Fitting a minibinder to a protease surface

A phenylalanine on a beta strand gives this site its character: an aromatic ring in a neighborhood rich in lysine and arginine. The target is an aspartyl protease from unclassified Deltaproteobacteria, possibly one domain of it, and the binder is a 68-residue miniprotein. All structures and binding outcomes here are computed, not measured.

Target sequence: MADHPYRLDGELIIISVKLRGKLGSYNGKFVLDTGSSAIIIDHEIASDLGYSAKDGIGFSTVRSAVGKEKGYRLQIESIESLGQKTGSIEVRCHDLKEQGVEGLIGMSFLKQFKWCVDPEKQIISVK

Starting binder: SAELEKEAIDIAFDQMVEKFKAKGYDLDSEGAYDIEEVPNTPENNALLAEGMKELEAILKKLLEEANQ

Backbone model:
Amino acid sequence: MADHPYRLDGELIIISVKLRGKLGSYNGKFVLDTGSSAIIIDHEIASDLGYSAKDGIGFSTVRSAVGKEKGYRLQIESIESLGQKTGSIEVRCHDLKEQGVEGLIGMSFLKQFKWCVDPEKQIISVK
Amino acid sequence: SAELEKEAIDIAFDQMVEKFKAKGYDLDSEGAYDIEEVPNTPENNALLAEGMKELEAILKKLLEEANQ
Repeated sequence: MADHPYRLDGELIIISVKLRGKLGSYNGKFVLDTGSSAIIIDHEIASDLGYSAKDGIGFSTVRSAVGKEKGYRLQIESIESLGQKTGSIEVRCHDLKEQGVEGLIGMSFLKQFKWCVDPEKQIISVK
Repeated sequence: SAELEKEAIDIAFDQMVEKFKAKGYDLDSEGAYDIEEVPNTPENNALLAEGMKELEAILKKLLEEANQ
């Protein structure tokens, strides 16, 4: 069992992530979002990892207040967060400038282990 | 660049939307379908794959024009 402190940005839970791609790694701060099925990253982070839209394995869309935002699906080498590492994982790459976040960690990652949020201590406990 | 990537994605996606609209799938911003809801058939997968190839071609052209 391990406890991982998190930070708040307003009401958003922010956790540290490490992404690895073909040109190296990126250490980011992502929103923990159980309402998302996917891992979503800003398209410029994909560029820092050595990818571009031509490396995508398909199109991706996300809905916002202004309509569908277009992006692409991408397979990266790994993601690590909350002491857990998953290799060969799919992410969705989008322009997240309007959202003002680097990325979101959704259920595709979170479903793989048991975790709980303690808001009084501002920690996520992983078993 | 990231802006040229966005432009290429928009162009390629819009071309694909027209092909799927002819098949009865309205994928545009006001449409009834998300791209993830398109049935996984060989024909639909071929159209999606063609869209990704077109994205690559458009991006290459935009990058060449930007380097002139």

The binder's two helices meet that ring, target Phe59, while the loop between them runs past target Thr61, Arg63 and Lys68. Each mutant carries one or two swaps in the binder and is compared with the reference, the best design so far.

The first mutant swaps Leu27 to Gly in the loop, where the leucine's backbone hydrogen-bonds to target Lys68. Its predicted classification is affinity-reducing. Gly27 holds no steady contact, and the links from binder Asp28 to target Lys68 and binder Asp34 to target Arg63 also vanish. Glycine offers the same backbone bonding groups, so its flexibility may be what unsettles the loop.

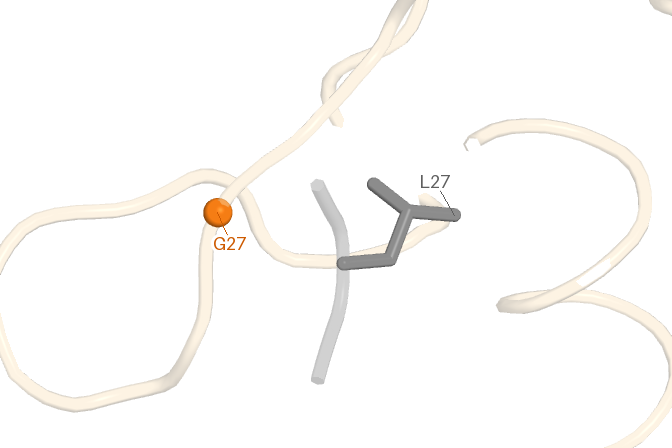
Leu27 to Gly, with the old binder laid onto the new pose, the old side chain gray and the new residue orange; target residues, blue in the close-ups, are too distant to appear. Only one of the repeated predictions is pictured each time, with dashes for its possible hydrogen bonds; the description keeps to bonds found in a majority of the models.

Next come Asp28 to Ala and Asp34 to Gly. Asp28 bonds through its backbone to target Lys68, and Asp34 forms salt bridges with target Arg63 and Lys68. Relative to the reference, the modelled pair seems to disfavor complex formation. Neither new residue keeps a steady contact, and binder Ser29 bonds to Lys68 as Leu27 lets go. The loop may have loosened, but neither swap can be blamed alone.

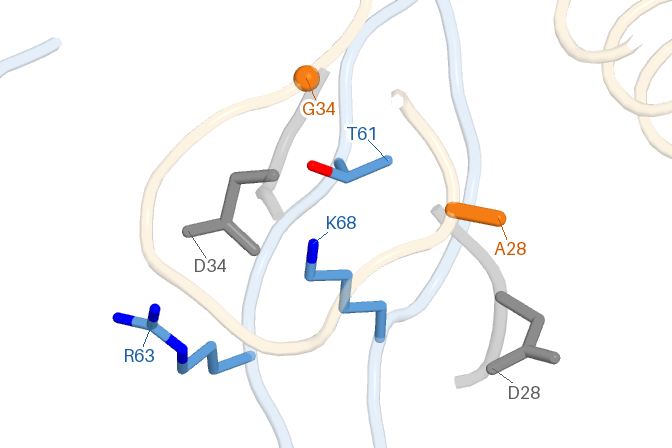
Asp28 to Ala and Asp34 to Gly, with target Thr61, Arg63 and Lys68.

Near the start of the first helix, Ala2 to Leu replaces a methyl group that only grazes target His43 and Glu44. The swap is a predicted gain for binding. Leucine rests against both residues, probably because it is long enough to cover the histidine ring and the hydrocarbon stem of the glutamate. This mutant becomes the reference.

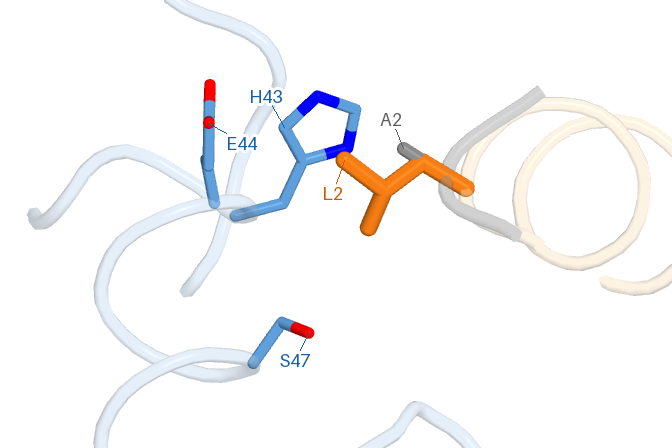
Ala2 to Leu, with target His43, Glu44 and Ser47.

Asp34 to Asn alters the salt-bridge partner of target Arg63 and Lys68, and is paired with Gly51 to Ser, in the second helix at the fringe of target Phe59. No effect on affinity is expected. Asn34 merely brushes the basic pair, Ser51 stays peripheral, and binder Ile9 reaches Phe59. The salt bridges appear dispensable, perhaps because water competes well for exposed charges, though compensation cannot be excluded. Neither swap is kept.

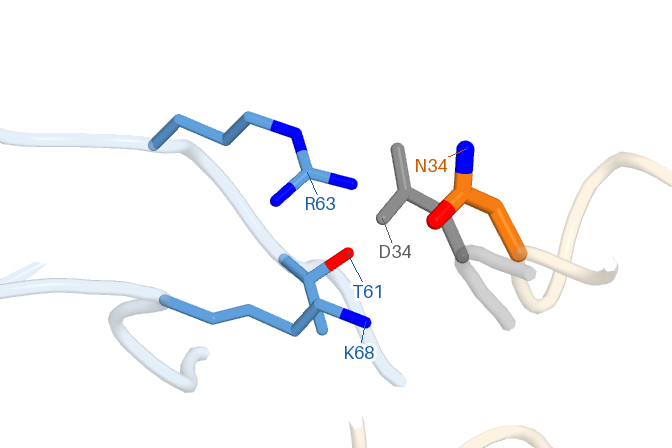
Asp34 to Asn, with target Thr61, Arg63 and Lys68.

Another mutant combines Leu2 to Tyr with Glu36 to Lys. Leu2 covers target His43 and Glu44, while Glu36 touches target Ser60, hydrogen-bonds to Thr61 and pairs with Arg92. From what the model says, the combination likely diminishes binding. Tyr2 lies against target His43 and Asp95, binder Lys6 loses its packing there, and Lys36 has no steady partner. Crowding by the ring or repulsion from Arg92 could each be responsible.

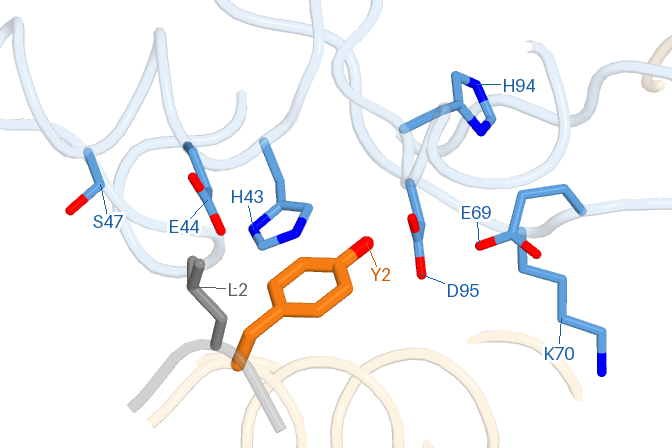
Leu2 to Tyr, with target residues including His43, Glu44 and Asp95.

Ile35 to Met changes a loop residue that leans on target Phe59. The computed classification is affinity-neutral. Methionine keeps the contact, suggesting that either hydrophobic shape serves, and the reference stands.

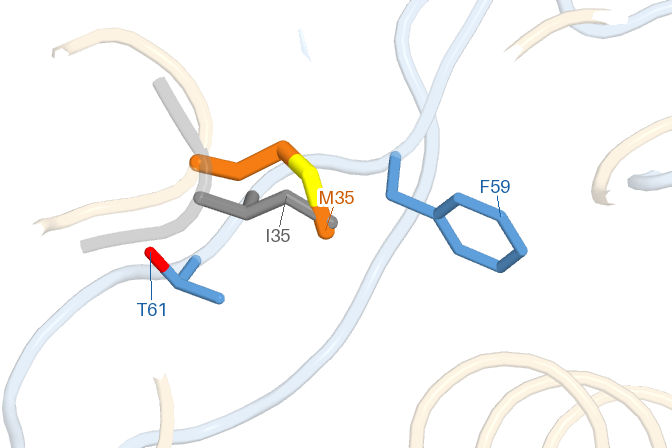
Ile35 to Met, with target Phe59 and Thr61.

Asp14 to Glu lengthens an acid in the first helix that, in the reference, scarcely reaches target Lys70. The swap is predicted to leave complex formation unaffected. Glutamate remains just as marginal, which may explain the result, although binder Gly31 gains a backbone bond to target Arg63. It is set aside.

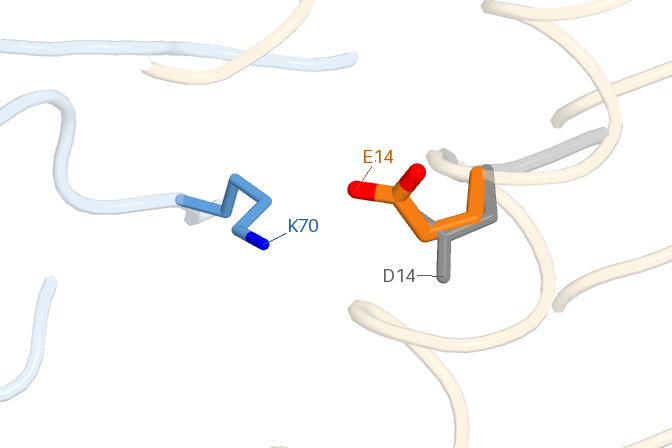
Asp14 to Glu, with target Lys70.

Ala12 to Leu enlarges a residue sitting against target Phe59. In the prediction, it is binding-neutral. Leu12 still meets the ring, but among other shifts binder Leu48 gains contact with Phe59 as Leu55 loses it. The bulk seems only to redistribute the packing, and alanine stays.

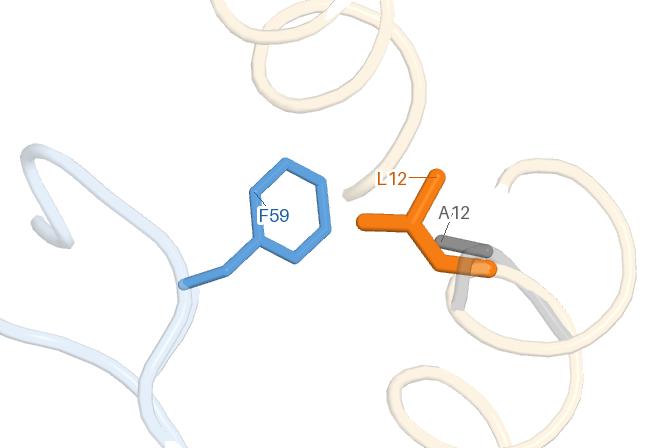
Ala12 to Leu, with target Phe59.

Lys6 to Glu arrives with Phe13 to Met. Lys6 lies against target His43 and forms a salt bridge with Asp95; Phe13 spans target Phe59, Thr61 and Lys70. The expected effect on affinity is none. Glu6 hydrogen-bonds to His43 but sits near the like charge of Asp95, while Met13 keeps Phe59 and Lys70 without Thr61. Gains and losses may cancel, and the reference is unchanged.

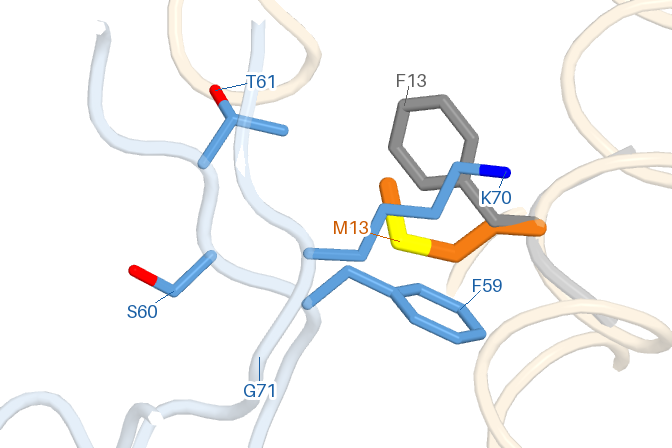
Phe13 to Met, with target residues including Phe59, Thr61 and Lys70.

Phe13 to Tyr is then paired with Ile35 to Pro. Both original residues touch target Phe59, and Phe13 also meets Thr61 and Lys70. According to the model, the pair likely enhances binding. Tyr13 retains those partners, and Pro35 settles against Thr61. Binder Ile9 reaches Phe59, while binder Gly31 and Asp34 gain hydrogen bonds to target Arg63 and Thr61, respectively. Proline may stiffen the loop, and tyrosine's hydroxyl may suit the polar surroundings, but their shares cannot be separated. Both enter the reference.

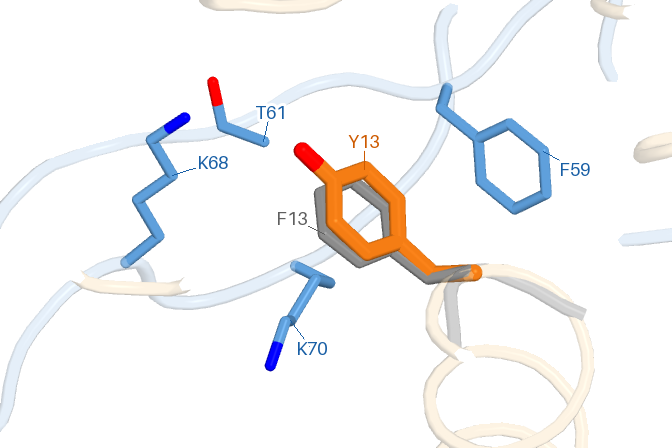
Phe13 to Tyr, with target Phe59, Thr61, Lys68 and Lys70.

Leu2 to Glu puts a charge on the side chain covering target His43 and Glu44. It is classified as strongly affinity-reducing in the prediction. Glu2 touches the same residues but brings its carboxylate close to that of Glu44. Repulsion and lost hydrophobic cover are the likely costs: similar contacts can conceal very different chemistry.

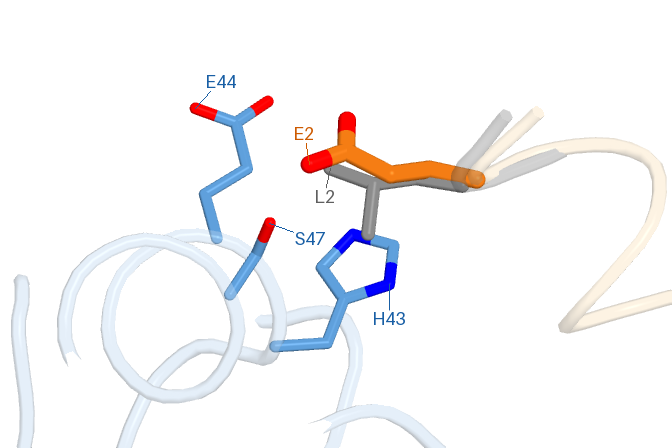
Leu2 to Glu, with target His43, Glu44 and Ser47.

Ser29 to Trp replaces a small loop residue whose backbone now bonds to target Arg63. Relative to the reference, the swap seems in the model to disfavor complex formation. Tryptophan lies against target Val66 and Gly67, and the bond is gone. The new packing apparently fails to repay the lost backbone anchor.

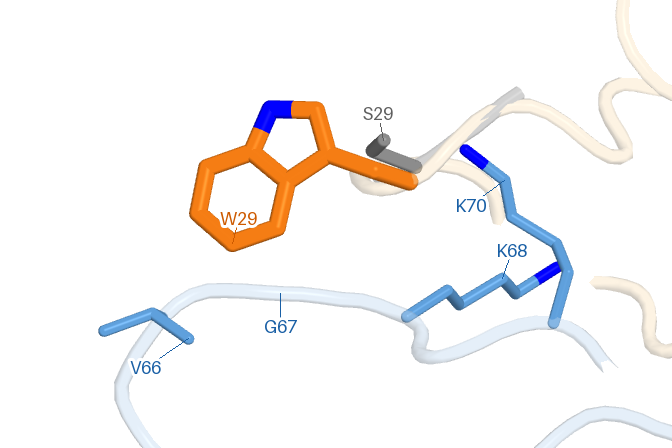
Ser29 to Trp, with target Val66, Gly67, Lys68 and Lys70.

Glu30 to Gln removes a charge from a loop residue with no steady target contact. This is a computed loss for binding. Gln30 has no partner either, so direct contacts do not explain it. Binder Leu27, Gly31 and Tyr33 lose their backbone bonds to the target, although binder Asp28 gains a salt bridge with target Lys68. The acid may influence loop shape or provide longer-range attraction to this basic surface.

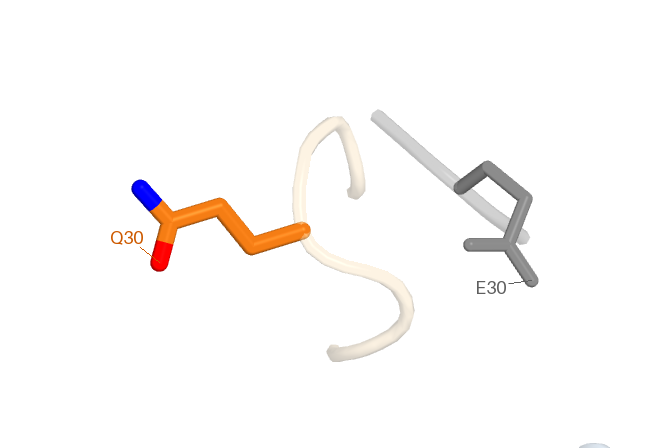
Glu30 to Gln, with the old binder laid onto the new pose and no target residue near enough to draw.

Asp10 to Ser shortens a first-helix residue that only skims target Lys70 in the reference. No effect on affinity is predicted. Serine makes no steady contact, and presumably there was little to lose. The swap is not retained.

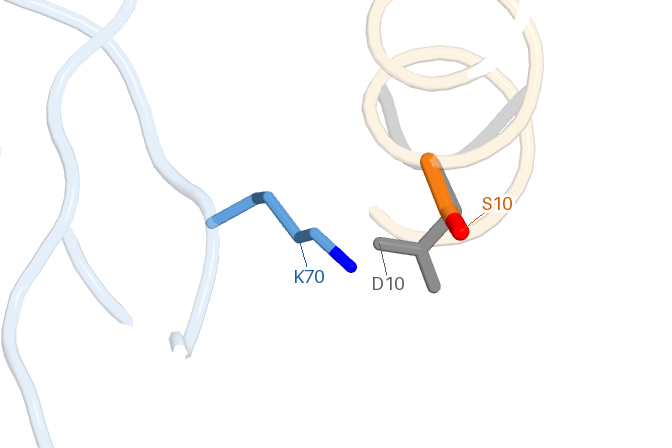
Asp10 to Ser, with target Lys70.

Met16 to Phe exchanges a flexible neighbor of target Phe59 for a rigid ring. The model indicates that this likely diminishes binding. Phe16 touches Phe59 and binder Leu48 moves in, but binder Ile9 shifts from Phe59 to target Tyr72, and binder Leu27 and Gly31 lose their backbone bonds. The ring may fit only by displacing other parts of the interface.

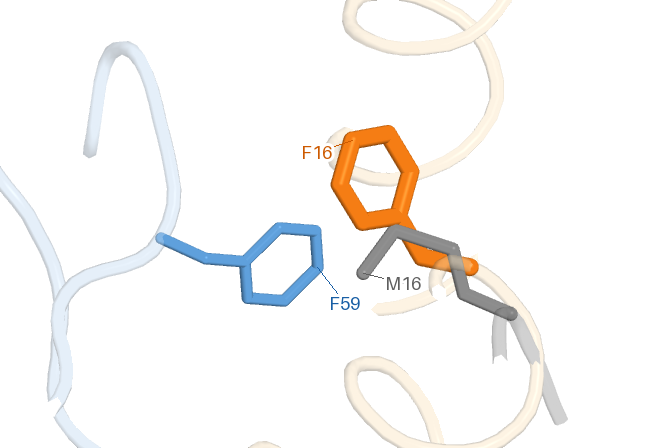
Met16 to Phe, with target Phe59.

Tyr13 to Ile is combined with Asp34 to Glu. Tyr13 meets target Phe59, Thr61 and Lys70, while Asp34 hydrogen-bonds to Thr61 and pairs with target Lys68. The predicted classification is strongly affinity-reducing. Ile13 loses Thr61, Glu34 turns to target Arg92, binder Ile9 and Met16 leave Phe59, and binder Leu27 releases Lys68. Methionine also lost Thr61 in a neutral mutant, so that alone is an unlikely explanation. Isoleucine's branched shape, the redirected acid, or both may disturb the fit.

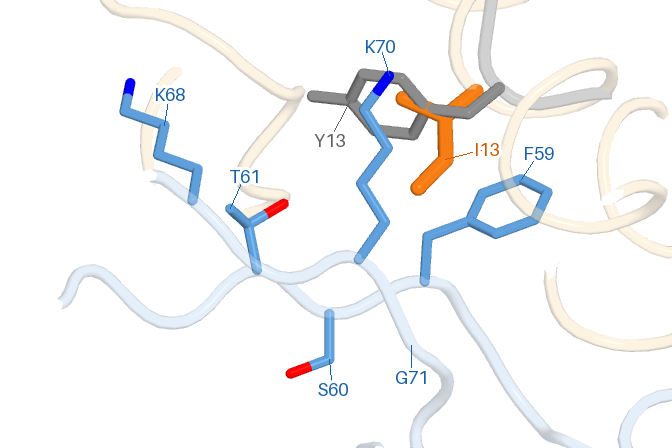
Tyr13 to Ile, with target residues including Phe59, Thr61 and Lys70.

The best design overall carries Ala2 to Leu, Phe13 to Tyr and Ile35 to Pro. It is predicted to bind far better than the starting binder, with a confidently modelled interface.

Final binder: SLELEKEAIDIAYDQMVEKFKAKGYDLDSEGAYDPEEVPNTPENNALLAEGMKELEAILKKLLEEANQ

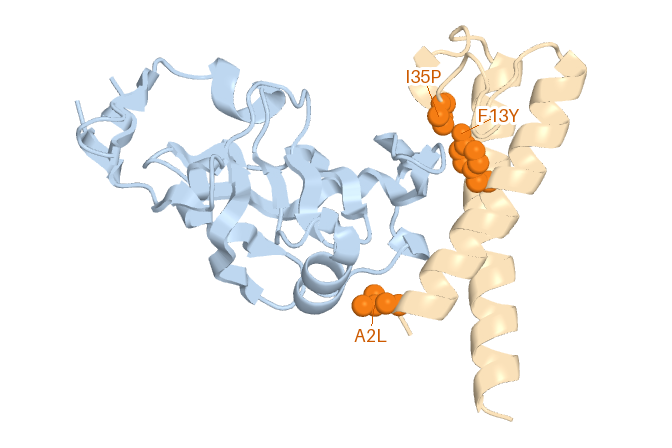
The whole final complex, with the target pale blue, the binder pale orange and the side chains that differ from the start as orange spheres.

For this target, the predictions favor a hydrophobic collar around Phe59, supplied by binder Ile9, Ala12, Tyr13, Met16, Met52 and Leu55. Extra bulk there brings nothing at position 12, and a ring at 16 is disfavored. They favor leucine at binder position 2, over target His43 and Glu44, and weigh heavily against an acid there. Tyrosine at 13 and proline at 35, both against target Thr61, are favored as a pair.

The predictions also favor a loop that presents its backbone to target Arg63 and Lys68, keeping binder Leu27, a small Ser29 and the acidic Glu30, with Asp34 and Glu36 facing the basic surface. Glycine at 27 and tryptophan at 29 are best avoided. Binder positions 10 and 14 look tolerant, and individual salt bridges appear to matter less than snug packing and an undisturbed loop.